Side-chain replacements in a minibinder for a bacterial lectin

The target is a lectin from the Terrabacteria group, or possibly one domain of it.

Target sequence: MVKMEVSFQGRGRLLGQEITDTGTYWQTIRPGGILYGEGHVLFMTSAGDIVDWVGGGIGRPIGPGYKASYGVWGSAQTSSEKLARLGQVADVLEYEVEEDGSYRWTMWEWIGGGMSAEEAASAR

Starting minibinder sequence: MSKSEAKAIALDMYETLLSYGVNVKAWEDGDGNIFVQLGPPKDDPDARDWWQRYRILFDPDIPDPN

Structure prediction before any mutation:
Amino acid sequence: MVKMEVSFQGRGRLLGQEITDTGTYWQTIRPGGILYGEGHVLFMTSAGDIVDWVGGGIGRPIGPGYKASYGVWGSAQTSSEKLARLGQVADVLEYEVEEDGSYRWTMWEWIGGGMSAEEAASAR
Amino acid sequence: MSKSEAKAIALDMYETLLSYGVNVKAWEDGDGNIFVQLGPPKDDPDARDWWQRYRILFDPDIPDPN
């Protein structure tokens, strides 16, 4: 079984603010090349707010090299009053990794208590 | 997996990333850990400051396949 520990540091944006992200996660390769991992990310805003995020994800190889698509889930904690909403919702993310290891991601907040007929149909 | 299998994975990662022009390095530290790290292009003044490091895990008790 192949297992990797991944550490990283980078920049991004969170709710319109510039952030730095620092994190570590474990990743294993399951049968069929399915990637599973869990990790922890610390986001820090330019105003000094700290957001502590934990989550996990499953990735599927979709091409040669490191090309893969991941579905990711997580949640955040923060003591910031301005960012308090982040600690009140779950997160879902889509990650895409290119052949060369470069990546991009988009994060959405999943606010429970809101439903649509489309969501109920996908549960089949 | 064995340590030699982990080294092969690290070498493949290094060569693949290098072939795309990525700023990459691979090494073994003094404790026998195997790493691959990538970051922004060295000569790109517009590149953002980032890095990503992989530590490829192995079981030292698994004998090499050959």

All structures and binding outcomes here are computed predictions, with no experiments behind them.

Round 1. L57W enlarges a leucine in the binder's third strand that touches target K3 and W26 and shares a backbone hydrogen bond with K3. Carrying L57W, the binder is predicted to bind like the start, which remains the working design. The tryptophan keeps the backbone bond and trades target W26 for M4 and E5, probably an even exchange.

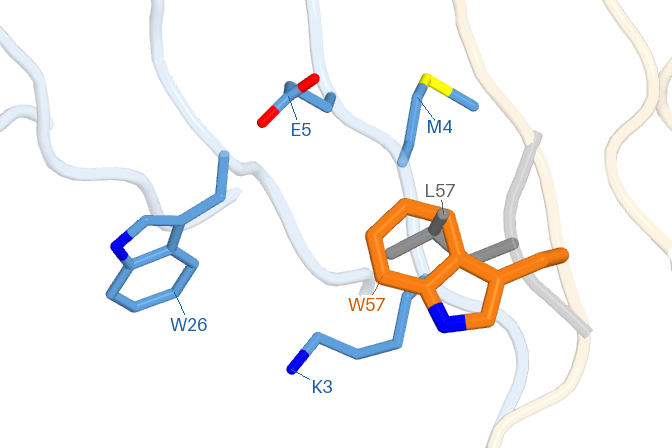
L57W beside target K3, M4, E5 and W26, with the old side chain in gray, the new one in orange and target residues in blue. Each close-up shows one of several predicted models, with close polar atoms joined by dashes; only those that persist from model to model count as bonds in the text.

Round 2. Y20L replaces a first-helix tyrosine lying against target E99 and D100, while L57Y replaces the leucine beside target K3 and W26. Where both are made, predicted affinity slips. Binder L20 reaches only E99, and Y57 holds K3 but not W26. The reduced coverage may be responsible, though neither replacement is tested alone.

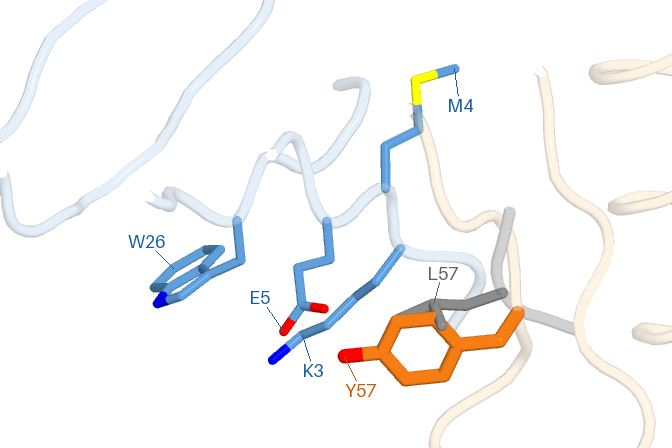
L57Y with target K3, M4, E5 and W26.

Round 3. Y20K changes the same tyrosine by target E99 and D100, and R53T changes a third-strand residue whose backbone bonds to target S7. The modelled complex holds together less tightly than the working design's. Binder K20 forms a salt bridge with E99 but gives up D100, and T53 keeps the backbone bond. The cost could come from either replacement.

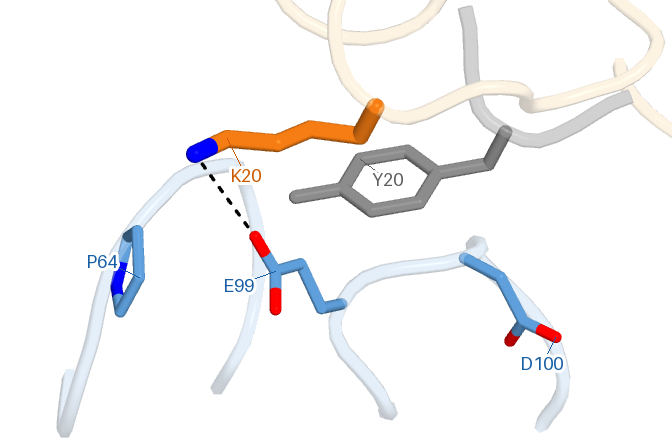
Y20K with target P64, E99 and D100.

Round 4. W50Y alters a binder loop residue that only grazes target Q9 and G10. As a result, predicted affinity is neither gained nor lost. The tyrosine sits just as loosely, and small gains and losses elsewhere seem to cancel. Either aromatic ring apparently serves, and the working design keeps W50.

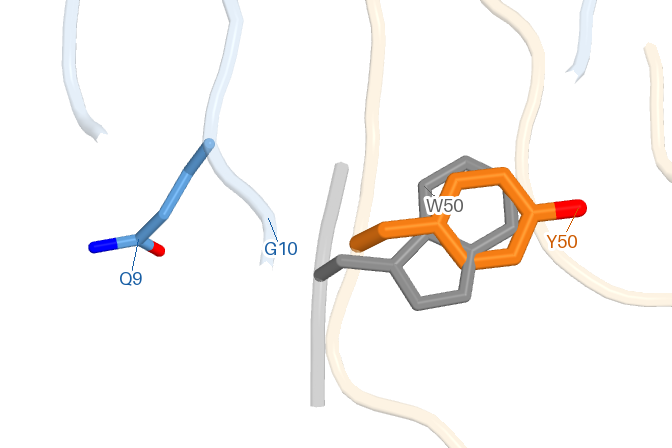
W50Y with target Q9 and G10.

Round 5. V22R replaces a loop valine that brushes target D100, and Q52R replaces a third-strand glutamine resting on target V6 and F8. This variant is a stronger predicted binder and becomes the working design. Binder R22 lies against D100 and hydrogen-bonds to its backbone. R52 retains V6 and F8, reaches target Y103 and hydrogen-bonds to target Y95. Arginine's long stem and polar tip plausibly suit this mix of nonpolar surface and tyrosine hydroxyls, but the credit belongs to the pair.

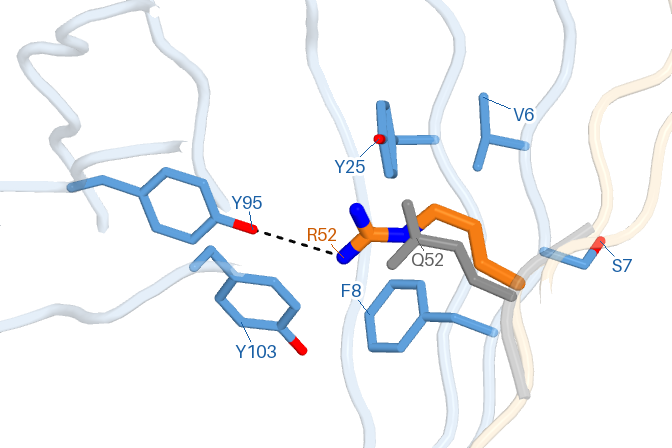
Q52R with target V6, F8, Y25, Y95 and Y103.

Round 6. W50Q removes a tryptophan that now touches target G10 and hydrogen-bonds to target Y103, while Y54L replaces a third-strand tyrosine over target V6. The variant is predicted to be affinity-lowering. Binder Q50 bonds to the backbone of Y103, L54 meets target M4 and V6, and the binder shifts on the target. One or both rings may have helped to seat it.

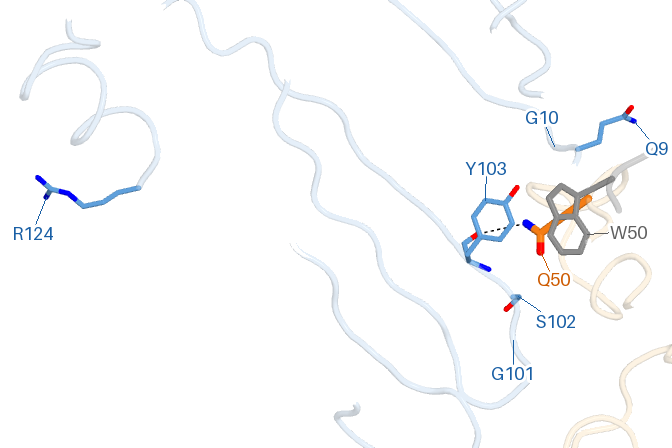
W50Q with target Q9, G10, G101, S102 and Y103.

Round 7. T16I changes a helix threonine against target Y66, and I56E changes a strand isoleucine against target M4. Carrying both, the binder is expected to bind worse than the working design. It adopts a different placement, with I16 by target P64, G65 and E99, and E56 without a lasting partner. A charge probably suits the nonpolar methionine poorly, although the rearrangement makes blame hard to assign.

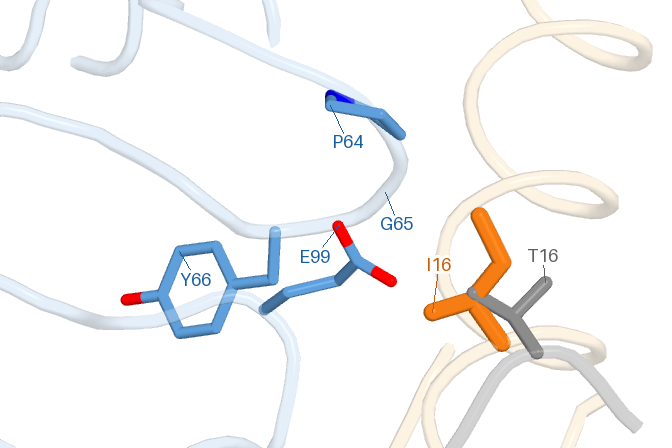
T16I with target P64, G65, Y66 and E99.

Round 8. L17Y puts a ring in place of a helix leucine that touches target Y66. Where this replacement is made, computed affinity is preserved, and the working design keeps L17. The tyrosine extends to target D100 and G101, but the salt bridge from binder D49 to target R11 disappears amid other adjustments. Such losses may offset the wider reach.

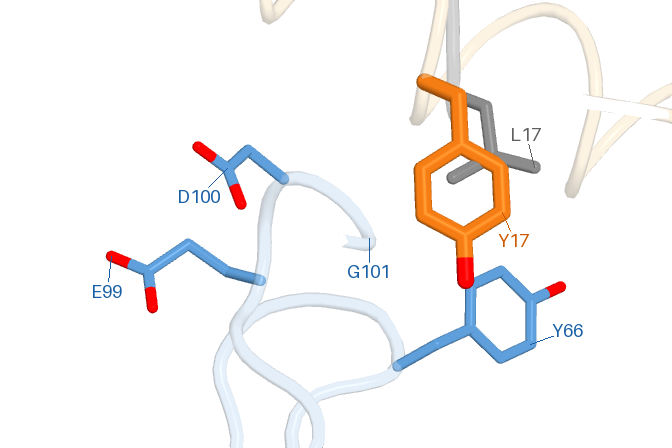
L17Y with target Y66, E99, D100 and G101.

Round 9. W51H replaces a strand tryptophan spanning target S7, F8 and Q9, and R52L replaces the arginine contacting target V6, F8, Y95 and Y103. The modelled complex is far less tightly bound than the working design's. Binder H51 keeps only the backbone bond to Q9, and L52 only V6 and F8. The large drop likely reflects side-chain contact stripped from neighboring positions at once.

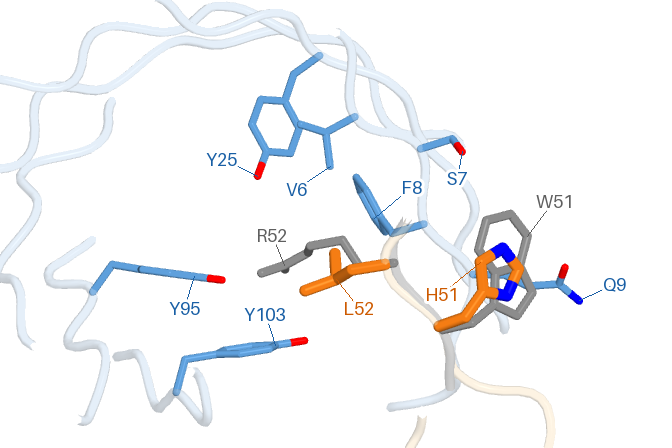
W51H and R52L with target V6, S7, F8, Q9, Y95 and Y103.

Round 10. A47Q changes a loop alanine with no persistent hold on the target, and W51L changes the tryptophan across target S7, F8 and Q9. As a result, predicted affinity is lost. Binder Q47 merely skims target R11, while L51 keeps its backbone bond but covers only Q9. Leucine, like histidine, appears too small to substitute for the broad ring, though neither is tested alone.

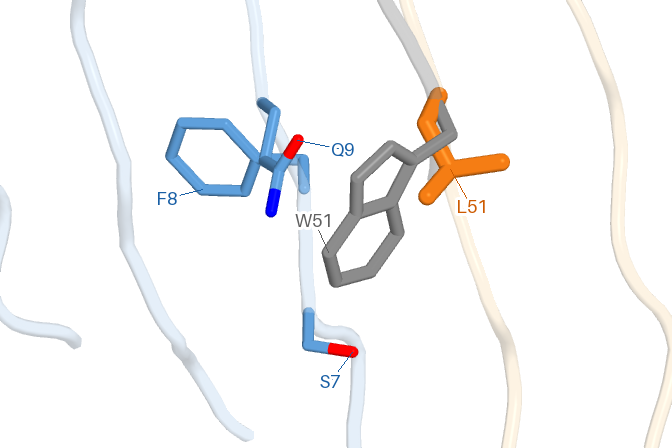
W51L with target S7, F8 and Q9.

Round 11. Y54F takes the hydroxyl off the tyrosine over target V6. The variant is predicted to be an equally effective binder and is not carried forward. The phenylalanine contacts target M4 and V6, suggesting that this nonpolar patch has little use for the hydroxyl.

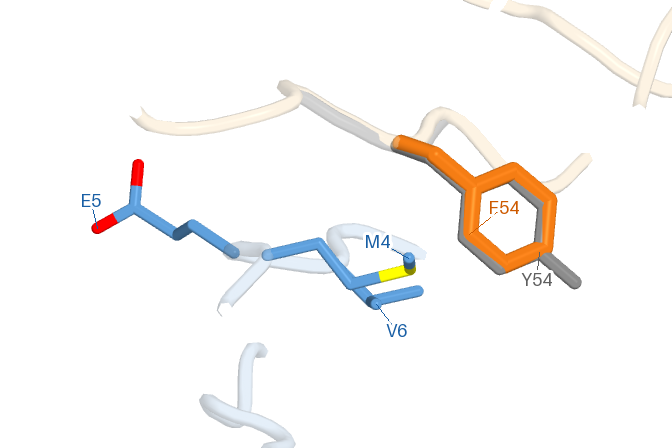
Y54F with target M4, E5 and V6.

Round 12. L17Y and Y20K come together, replacing the leucine on target Y66 and a tyrosine that touches target G65, E99 and D100 and hydrogen-bonds to E99. The pair is computed to be affinity-enhancing and joins the working design. Binder Y17 covers Y66 and D100, while K20 makes a salt bridge with E99. Since L17Y alone is neutral, the lysine seems to help in this setting, despite belonging to a losing pair in round 3. Perhaps Y17 takes over the D100 contact that position 20 gives up.

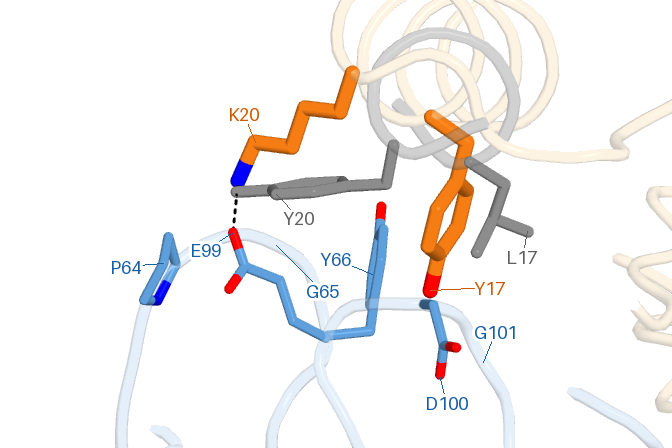
L17Y and Y20K with target G65, Y66, E99 and D100.

Round 13. R22A trims the loop arginine, which still touches target D100 but no longer bonds to its backbone. Carrying R22A, the binder is predicted to bind better, and the working design takes the alanine. It stays against D100, while binder Y17 gains target E99 and G101, binder T16 regains target Y66, and binder K20 loses its salt bridge. A smaller residue may let the helix settle against the target's loops.

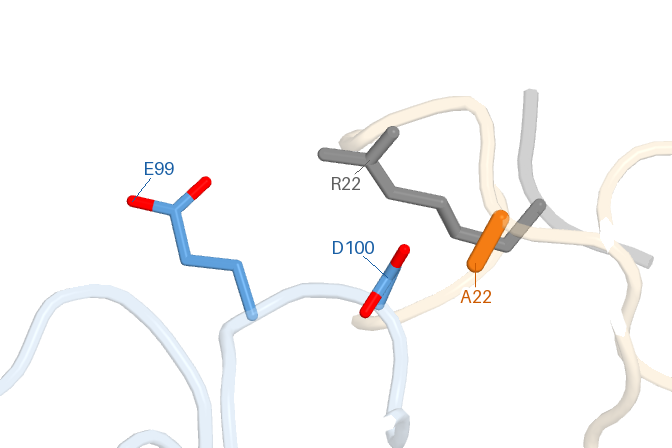
R22A with target E99 and D100.

Round 14. Y17F alters the ring against target Y66, E99, D100 and G101. With it, R52M replaces an arginine that now touches target V6, F8 and V97 and hydrogen-bonds to target Y25 and Y95. The modelled complex is about as tight as that of the working design, which stays unchanged. Binder F17 keeps the same partners, and M52 contacts target V6, F8 and Y103. Nonpolar contact from a long, flexible chain may make up for the missing hydrogen bonds.

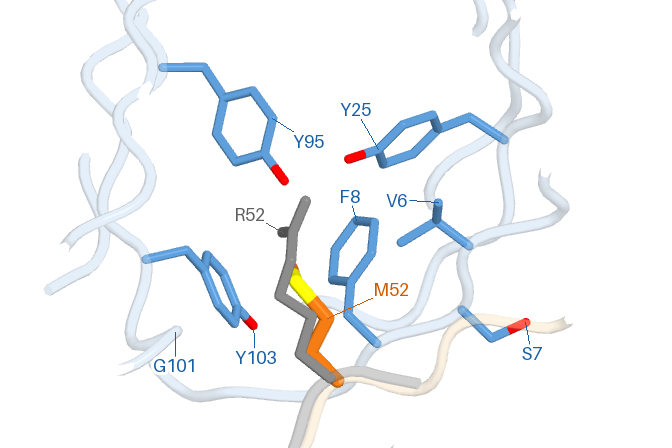
R52M with target V6, F8, Y25, Y95 and Y103.

Round 15. K20H replaces a lysine now in only glancing contact with target P64 and E99. Predicted affinity is neither gained nor lost, so K20 stays. The histidine sits more firmly against both residues, which suggests that closer contact here adds little once binder Y17 is in place.

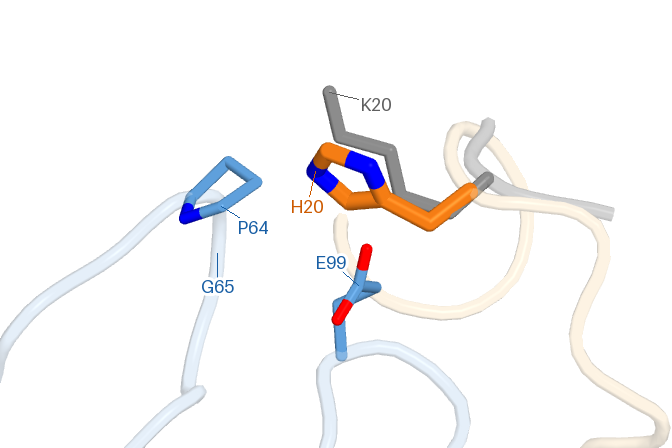
K20H with target P64, G65 and E99.

Round 16. W50S shrinks the loop tryptophan, now against target G101 and S102, and R53N replaces the arginine backbone-bonded to target S7. The variant is a weaker predicted binder and is set aside. Binder S50 only brushes target Q9, G10 and R11, N53 keeps the backbone bond, and binder R52 loses its bonds to target Y25 and Y95. Losing the ring may loosen this region, or asparagine may support the strand less well.

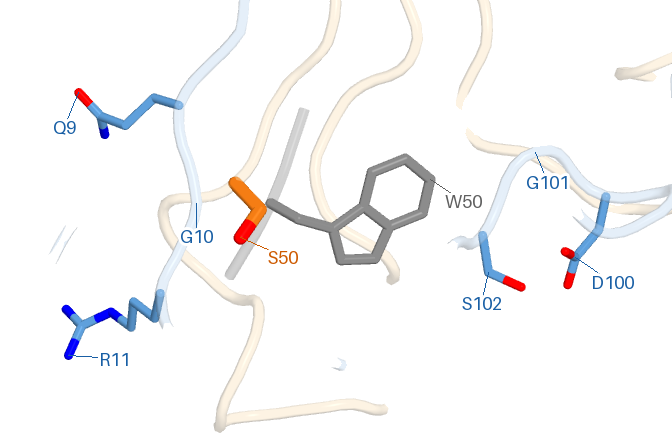
W50S with target Q9, G10, R11, G101 and S102.

The best design overall is the one from round 13. It differs from the start by L17Y, Y20K, V22A and Q52R, and is predicted to bind far better, with a confidently modelled interface.

Final sequence: MSKSEAKAIALDMYETYLSKGANVKAWEDGDGNIFVQLGPPKDDPDARDWWRRYRILFDPDIPDPN

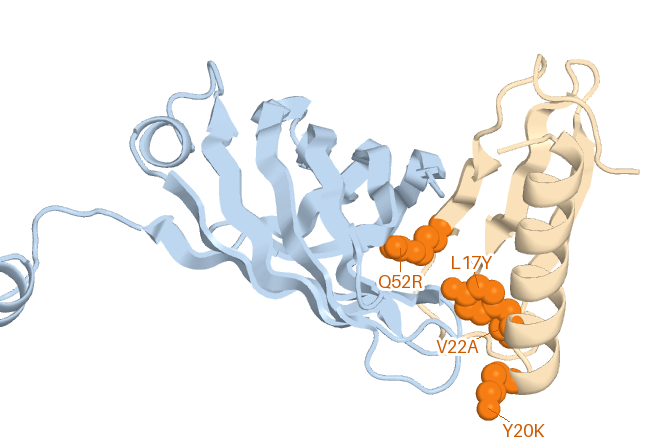
The final complex, with the target in pale blue, the binder in pale orange and the side chains that differ from the start as orange spheres.

The predictions favor a binder that pairs its third strand with the target's, through backbone bonds from binder positions 51, 53, 55 and 57 to target Q9, S7, E5 and K3. Along that strand, they favor a broad tryptophan at 51 and a long side chain at 52, either arginine or, alongside Y17F, methionine. Tyrosine or phenylalanine suits 54, and a nonpolar residue seems best at 56, beside target M4. Binder R55 forms a salt bridge with target E5 but is never varied, and extra bulk at 57 brings no gain.

Against the target's Y66 and its stretch from E99 to G101, the favored binder combination is an aromatic ring at 17, lysine or histidine at 20, and a small alanine at 22. An aromatic residue also appears preferable at binder position 50.

The changes to avoid are shrinking binder residues 50 or 51, putting leucine at 52 or 54, placing an acidic residue at 56, and swapping R53 for a short polar residue. Each of these warnings comes from paired replacements, so it is less certain than the predicted loss for the pair.